Side-chain edits to a nanobody against ribosomal protein bS6

The target is small ribosomal subunit protein bS6 from Chloroflexota.

Target sequence: MSKNRIYELTVLIHPQLEEDARKQLVEQITKMVSVGEGADEQIAVTHWGSRSMAYEIKNSREAYYVYFEGPMDGSKIREVERQFTYNDDILRYLFVRKED

Starting nanobody, numbered sequentially along the chain: DVQLVESGGGLVQPGGSLRLSCAASGRPISSYRNGWFRQAPGKEREFVVAILPSGTTIDAVSLEGRFTISRDNAKNTVYLQINSLRPEDTAVYYCASARPRRGGVVPTPEFMDYWGQGTLVTVSS

Here is the predicted structure of the unmutated complex.
Amino acid sequence: MSKNRIYELTVLIHPQLEEDARKQLVEQITKMVSVGEGADEQIAVTHWGSRSMAYEIKNSREAYYVYFEGPMDGSKIREVERQFTYNDDILRYLFVRKED
Amino acid sequence: DVQLVESGGGLVQPGGSLRLSCAASGRPISSYRNGWFRQAPGKEREFVVAILPSGTTIDAVSLEGRFTISRDNAKNTVYLQINSLRPEDTAVYYCASARPRRGGVVPTPEFMDYWGQGTLVTVSS
């Protein structure tokens, strides 16, 4: 197996999504990016909360910002991005790779 | 209290390379997250690459590693090396800096504290 790299993922969630549904979405995202069963806890999740965006997306000028950091499976990123694009509750996402 | 000035943009051929510079004044860049964003015509300003005070770099996965950031603390300057240029890389490239914060800094435009005026890179089709 290839060595799993540390990635950062920023997800901007539609502010109309209710808190319980947002928590479920964050848990689903964590599982989607984790490198294996039981690896969810290796992903650090930071809730930055609601903030104004620099531009309007899907009729919203605000988003709920969530930041994920940890080991992720780089081979899954394209499929995860595809699923995010079709999710109406996700306004924007950005995967970044960390290099030391 | 920080000023950023980009330079080095211009017209390049596909497959070529280009190096952009961002000269900073006011405060030492070694204490900041320094990075590059770009904005293509009709598109949103998007993150490209950044370097942390520690020297750790981060880069957008979608850009396939073609963009490399480096820093010269003595000159208070950040560089962007762009390789294997493609027509879709045509954009205004912006240097940006963010003050250190607990919990990190999200690589989106609204989290940056200082911006340069931008330098245009045009890749011929």
């Amino acid at each position: 197996m290839s060595k799993n790299r540390i990635y950062e993922l920023t997800v901007l969630i539609h502010p109309q999504l209710e808190e319980d549904a947002r928590k479920q979405l964050v848990e689903q995202i964590t599982k989607m990016v984790s490198v294996g069963e039981g690896a969810d806890e290796q992903i650090a999740v930071t809730h930055w909360g609601s903030r104004s965006m620099a531009y309007e997306i899907k009729n919203s000028r605000e988003a709920y910002y969530v930041y994920f950091e940890g080991p992720m499976d780089g081979s899954k990123i394209r499929e995860v991005e595809r699923q995010f694009t079709y999710n109406d509750d996700i306004l924007r996402y950005l995967f970044v790779r960390k290099e030391d | 209290d920080v000023q950023l000035v980009e330079s080095g943009g211009g017209l390049v051929q596909p497959g070529g390379s280009l190096r952009l510079s961002c000269a900073a004044s006011g405060r030492p860049i070694s204490s900041y997250r320094n990075g590059w964003f770009r904005q293509a015509p009709g598109k949103e300003r998007e993150f490209v690459v950044a370097i942390l005070p520690s020297g750790t770099t981060i880069d957008a996965v979608s850009l396939e590693g073609r963009f490399t950031i480096s820093r010269d603390n003595a000159k208070n300057t950040v560089y962007l090396q762009i390789n294997s240029l493609r027509p879709e890389d045509t954009a205004v490239y912006y240097c940006a800096s963010a003050r250190p914060r607990r919990g990190g800094v999200v690589p989106t435009p609204e989290f940056m504290d200082y911006w340069g005026q931008g330098t245009l890179v045009t890749v011929s089709s």

All structures were computed rather than measured, and every statement about binding is a prediction drawn from a modelled interface.

The first variant carried E110G in the binder's CDR3, where the glutamate packed against the target's M53 and Y65 and hydrogen-bonded to Y65. Predicted binding was greatly reduced, and the starting design remained the reference. No reliable pose emerged. Glycine can supply neither the packing nor the side-chain hydrogen bond, and it may also have loosened the loop.

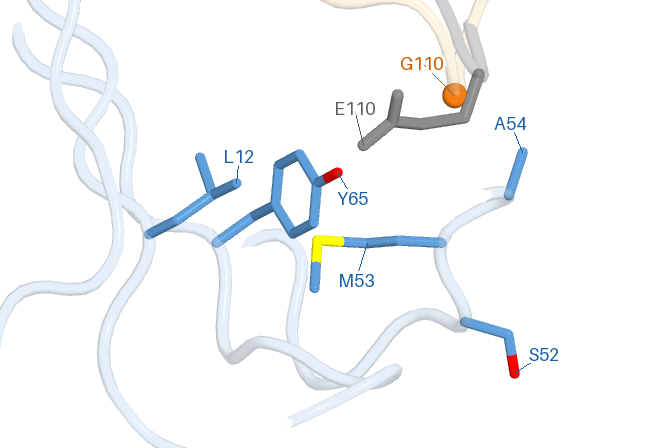
E110G beside target M53 and Y65, with the old side chain in gray, the new one in orange and target residues in blue. Each close-up shows one of several predicted models, with close polar atoms joined by dashes; some don't hold up in repeat predictions, and the text doesn't count them.

E110I put a branched hydrocarbon in place of the same glutamate. This variant ranked far lower and could not be placed on the target with confidence. Hydrophobic bulk was apparently no substitute, which suggests that glutamate's reach or its hydrogen bond to target Y65 mattered.

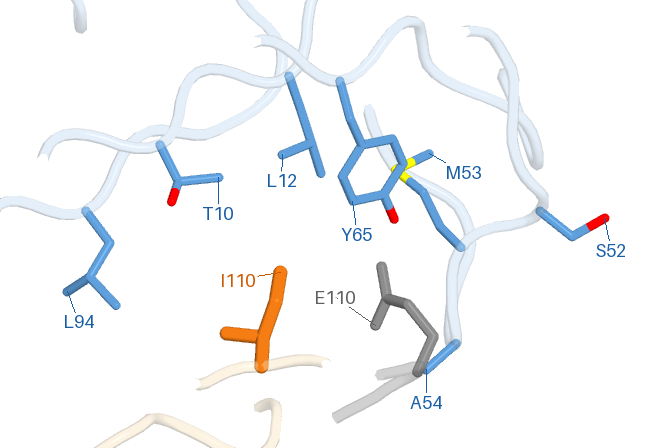
E110I laid onto the earlier design's pose, near target M53, A54 and Y65.

R102F replaced a CDR3 arginine that only grazed target W48. Predicted binding fell sharply, and the pose became uncertain. So light a contact does not explain the loss, though the arginine may have helped to shape the loop.

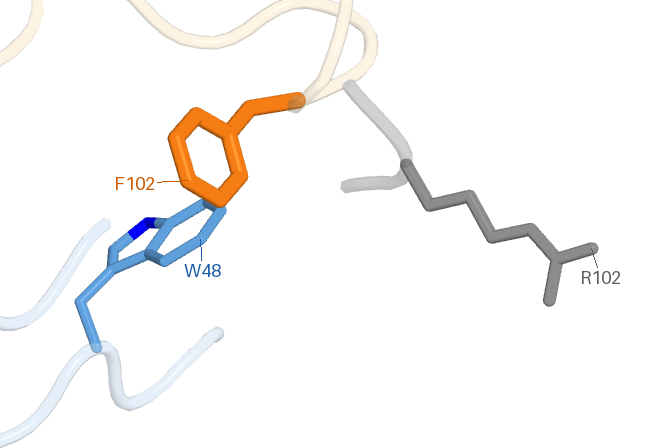
R102F laid onto the earlier design's pose, with target W48.

G103S added a small polar side chain to a CDR3 glycine that brushed the target's W48 and Y67. Predicted binding was essentially unchanged, and the edit was not kept. The serine made no consistent target contact, while binder E110 picked up packing against target A54. The position seemed to contribute little directly.

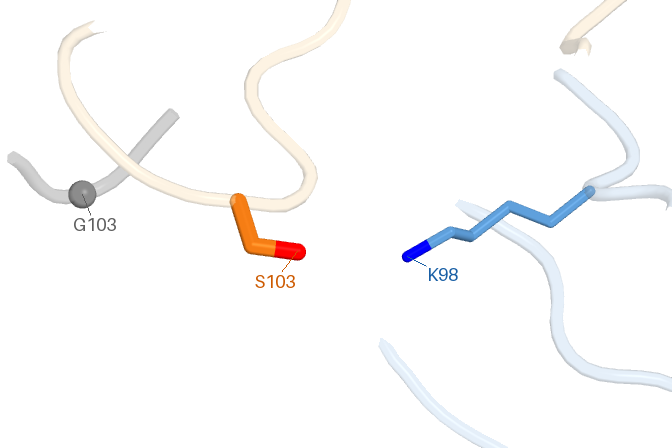
G103S with the old binder laid onto the new pose, showing target K98.

T108F enlarged a CDR3 threonine that had only marginal contact with target Y65. Predicted binding was improved, and this variant became the reference. The phenylalanine packed against T10, L12, R92 and L94 on the target's strands. Its ring probably covered a surface that threonine was too short to reach, formed by the leucines, the methyl group of T10 and the aliphatic stem of R92.

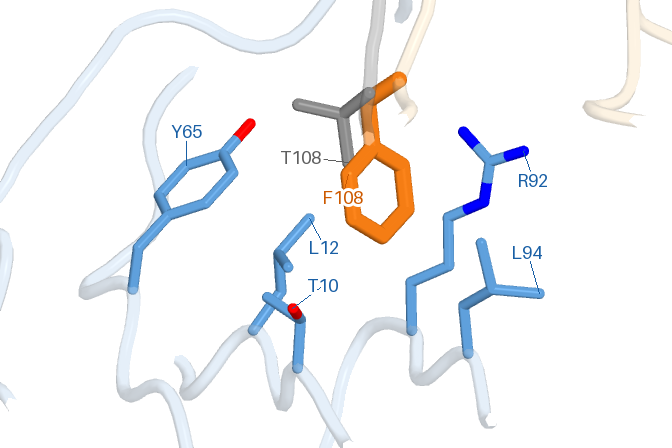
T108F among target T10, L12, Y65, R92 and L94.

Next door, P109T replaced a binder proline in faint contact with the target's A54 and R92. The variant ranked far below the reference, with no dependable pose. Since proline restricts the backbone, its likely role was to hold the neighbouring binder residues F108 and E110 in position.

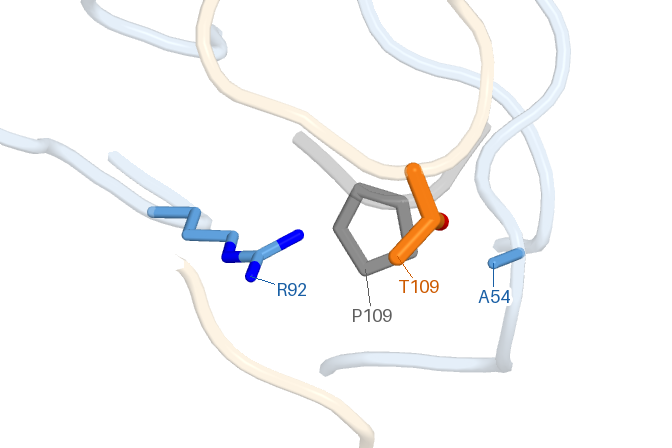
P109T beside target A54 and R92.

F111V shortened a CDR3 phenylalanine that lay against the target's R51 and Y65. Predicted binding was reduced. Valine kept no stable contact with the target, presumably because it could not reach that surface. Binder E110 gained packing on target A54 and a salt bridge to R92, but these evidently did not compensate.

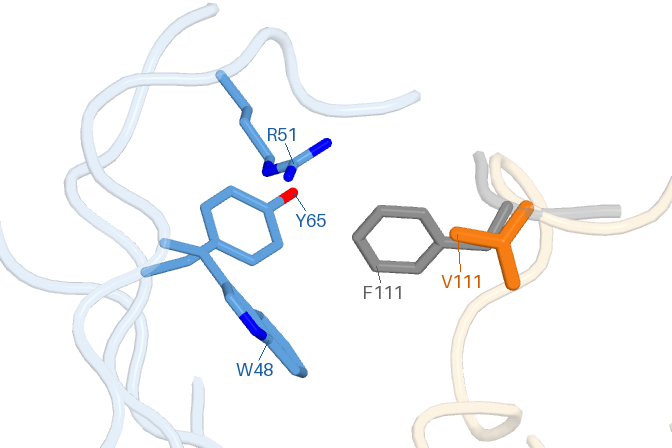
F111V with target W48, R51 and Y65.

F111W put a larger aromatic group at the same site. It ranked lower than the reference. Tryptophan retained target R51 and Y65 and added W48, and binder E110 again gained A54 and the R92 salt bridge. However, the binder's framework residue V61 lost its packing on target R97. The bigger ring may have shifted how the nanobody sat, so that extra local contact came at a cost elsewhere.

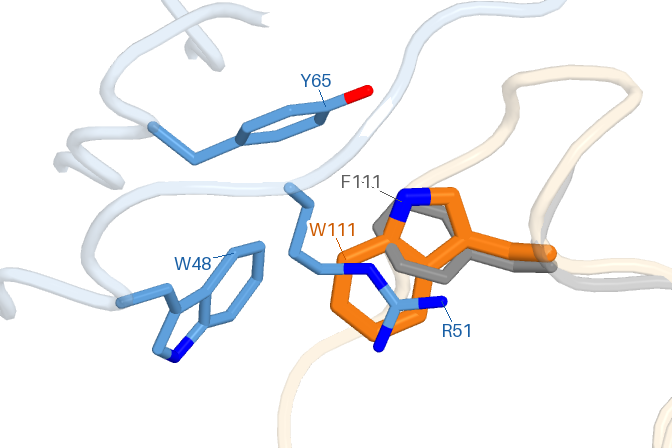
F111W with target W48, R51 and Y65.

F108Y added a hydroxyl to the binder ring that rested on the target's T10, L12, R92 and L94. Predicted binding dropped steeply. Tyrosine kept the other partners but lost L94, and packing on target R97 passed from binder V61 to binder I58. A hydroxyl is costly to bury without a hydrogen-bond partner, and it may have pushed the ring out of its seat in this largely nonpolar patch.

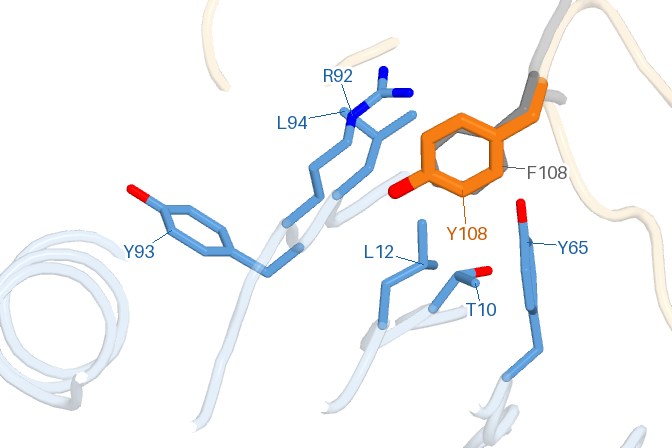
F108Y among target T10, L12, Y65, R92, Y93 and L94.

P109V exchanged the proline that skimmed target A54 and R92 for a nonpolar residue of similar size. The variant ranked lower, though less severely than with threonine. Valine only grazed A54. Binder E110 gained packing and a hydrogen bond to the backbone of A54, while binder E64 lost a salt bridge to target R78. Both replacements fit the idea that proline's backbone constraint was useful, with a nonpolar substitute better tolerated than a polar one.

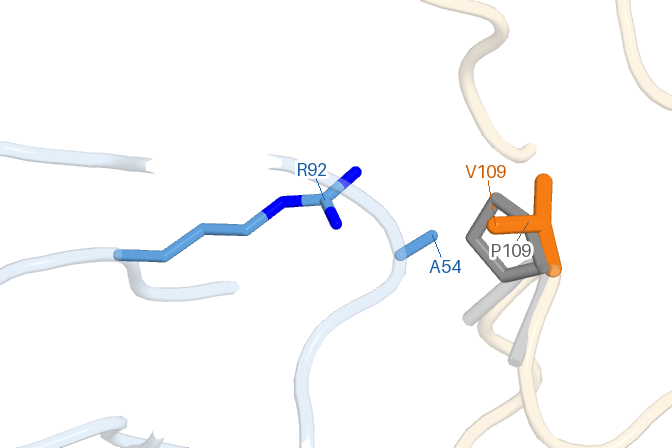
P109V beside target A54 and R92.

In CDR2, T57S removed a methyl group from a threonine whose backbone hydrogen-bonded to the backbone of target E99. Predicted binding was reduced. Serine preserved that bond and added another to the E99 backbone, so the contacts do not account for the result. One possibility is that the branched threonine better supported an extended chain alongside the target's strand.

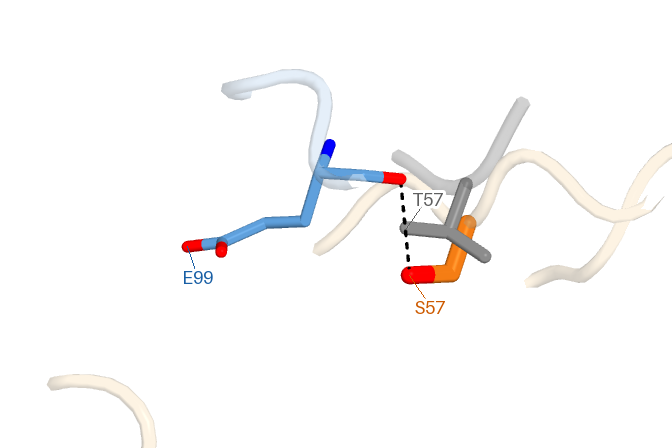
T57S beside target E99.

G103S was then tried in the background containing F108, where the binder's glycine lightly touched target W48. It ranked about level with the reference and was not carried forward. Once more the serine found no lasting contact, consistent with a position that tolerates a small side chain without profiting from it.

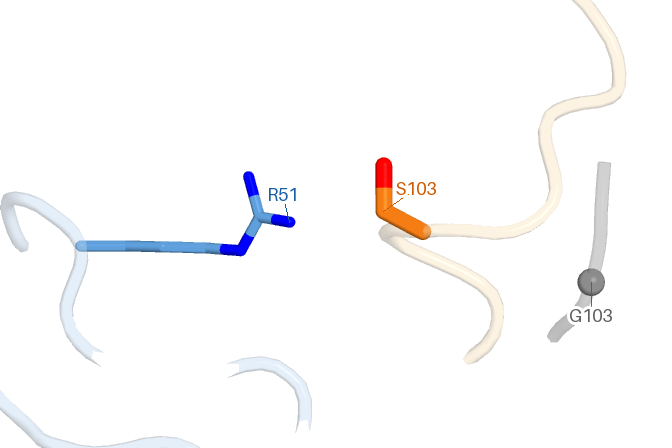
G103S with the old binder laid onto the new pose, showing target R51.

I58T made a CDR2 residue smaller and more polar where it packed against the target's V96 and K98. This variant ranked higher and became the new reference. Threonine kept both partners, and binder E110 gained packing on target A54. The contacts give no clear cause, but threonine retains the branching that suits an extended backbone, and its hydroxyl may be more comfortable than a hydrocarbon near the charged end of the target's strand.

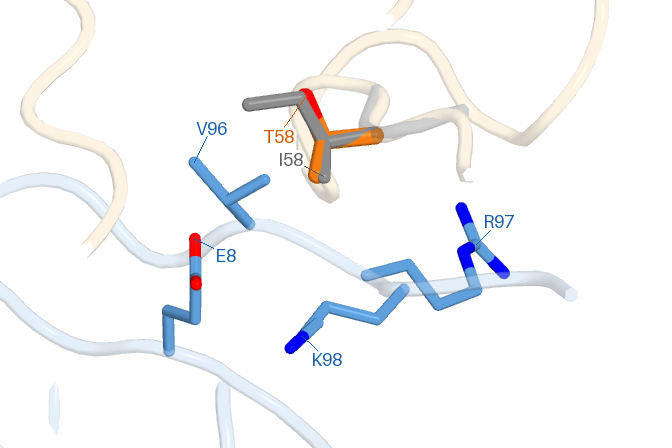
I58T with target E8, V96, R97 and K98.

V105P changed a CDR3 valine that sat loosely near the target's T10, W48 and Y67. Predicted binding improved, and the edit joined T108F and I58T in the reference. The proline packed against W48, and binder P107 gained contact with target V96. Proline rings often sit well on aromatic faces, and this one may also have stiffened the loop in a shape that suited the target.

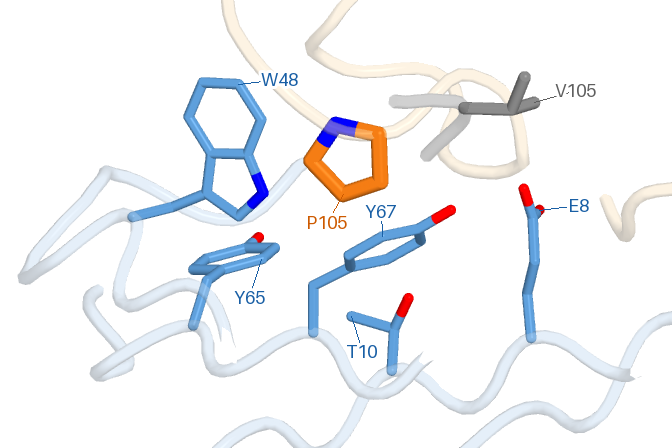
V105P with target E8, T10, W48, Y65 and Y67.

E110G was revisited in this background, again removing the packing on target M53 and Y65 and the hydrogen bond to Y65. The variant ranked far lower. Glycine made no persistent contact, so the edits accumulated elsewhere had apparently not made the glutamate dispensable.

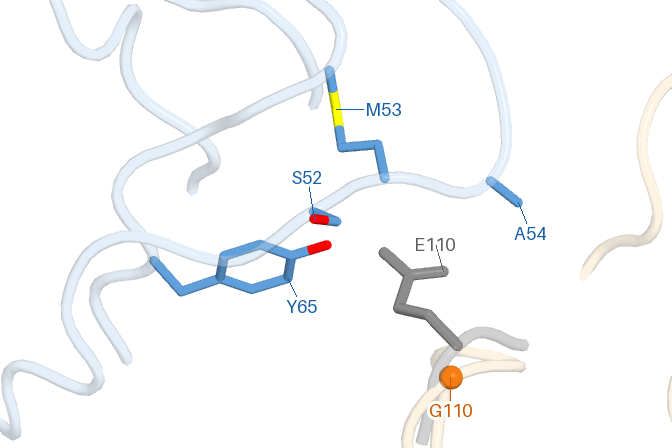
E110G beside target S52, M53, A54 and Y65.

F111E substituted a negative charge for the binder ring lying against target R51 and Y65. Predicted binding was reduced. The glutamate formed a salt bridge with R51 but lost the packing on both residues. An ion pair near solvent gives up much of its gain in shedding water, and it was probably worth less than the aromatic contact.

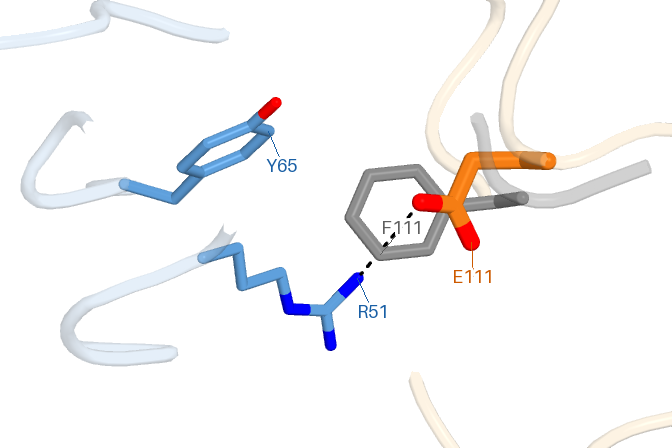
F111E with target R51 and Y65.

F111M offered the same R51 and Y65 surface a flexible hydrophobic chain in place of the ring. It ranked far below the reference, even though methionine still packed on both target residues. Taken with valine, tryptophan and glutamate, this suggests a preference for a flat, rigid ring of phenylalanine's size. The contacts leave unexplained why methionine fared worst.

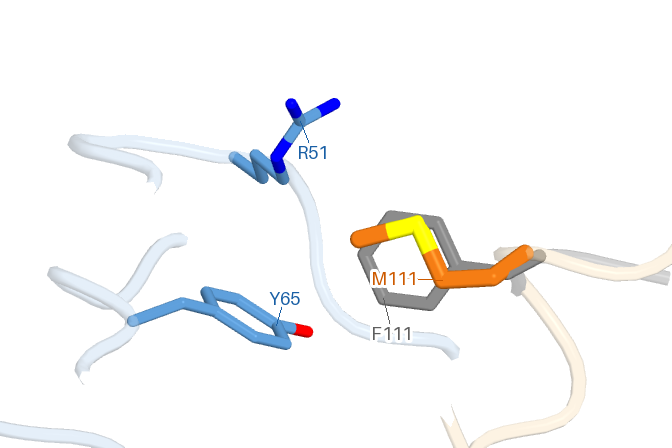
F111M with target R51 and Y65.

T56E lengthened and charged a CDR2 threonine that hydrogen-bonded to target D100. Predicted binding declined. The glutamate made a salt bridge to target K98, but it gave up the hydrogen bond and brought its negative charge close to D100. That loss and the repulsion probably outweighed the new pairing.

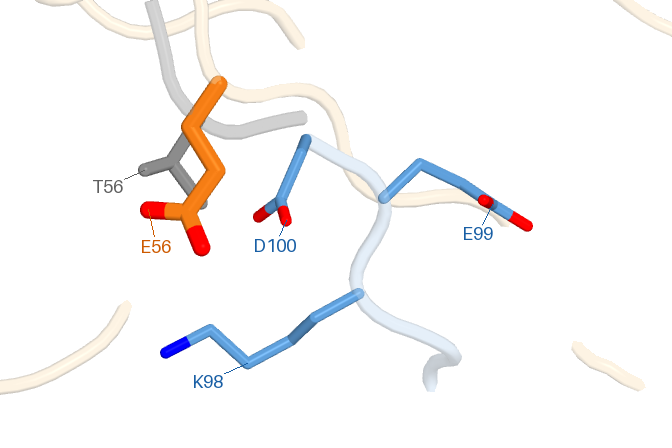
T56E with target K98, E99 and D100.

D59E added a methylene to a CDR2 aspartate that engaged target R97 through packing, a salt bridge and a hydrogen bond between backbones. The variant ranked lower. Glutamate kept the salt bridge and the backbone bond but no longer packed on R97. The charge was the same, so the shorter side chain probably fitted more snugly against the arginine.

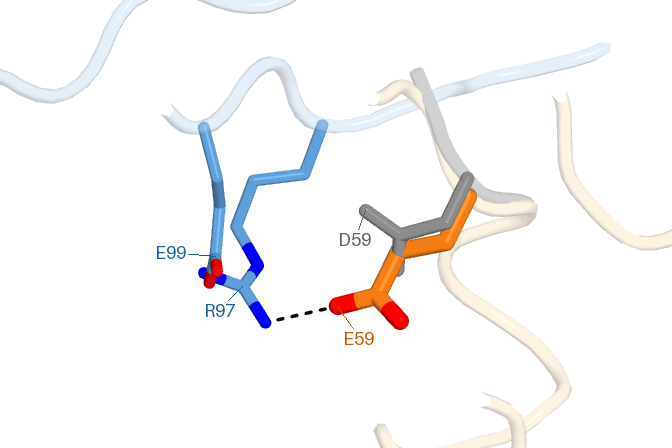
D59E with target R97 and E99.

The best design overall combined I58T, V105P and T108F. It ranked far higher than the starting nanobody, and its interface was predicted with confidence.

Final sequence: DVQLVESGGGLVQPGGSLRLSCAASGRPISSYRNGWFRQAPGKEREFVVAILPSGTTTDAVSLEGRFTISRDNAKNTVYLQINSLRPEDTAVYYCASARPRRGGPVPFPEFMDYWGQGTLVTVSS

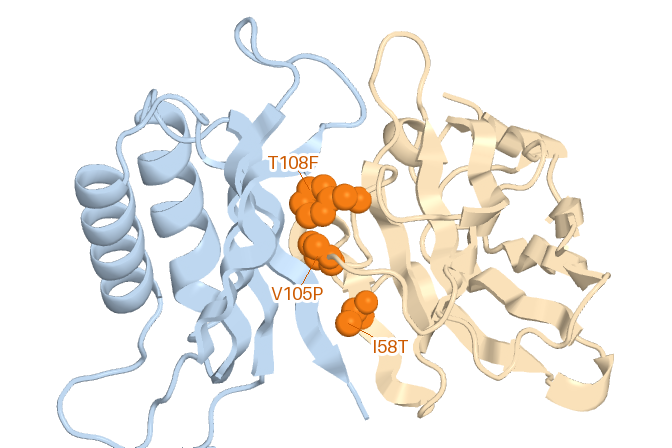
The final complex, with the target in pale blue, the binder in pale orange and side chains that differ from the start as orange spheres.

The predictions favor a binder that runs alongside the target's C-terminal strand while covering the neighbouring sheet with CDR3. Along that strand, binder V61, D59 and T57 made backbone hydrogen bonds to target F95, R97 and E99, respectively. The preferred side chains here were compact: threonine at 56 to hydrogen-bond with target D100, threonine at 57 and 58, and aspartate at 59 against target R97. The framework also took part, with binder F47 on target L94 and V96, E44 on Y55, and V61 on Y7, I77, F95 and V96, although these positions were never varied.

In CDR3, the predictions favor phenylalanine at 108 on the target's T10, L12, R92 and L94, glutamate at 110 against M53 and Y65, and phenylalanine at 111 against R51 and Y65. They also favor proline at 105 on target W48 and at 109 beside A54, while the untested P107 rested on L94 and V96. Binder R102 appears worth keeping despite its slight contact, and position 103 accepted glycine or serine.

The predictions argue against a hydroxyl on the ring at 108, removing the glutamate at 110 or the proline at 109, changing the size or character of the ring at 111, and placing a negative charge near target D100. Several variants gained a salt bridge or hydrogen bond and still ranked lower, so on this target a close side-chain fit appears to count for more than an added polar contact.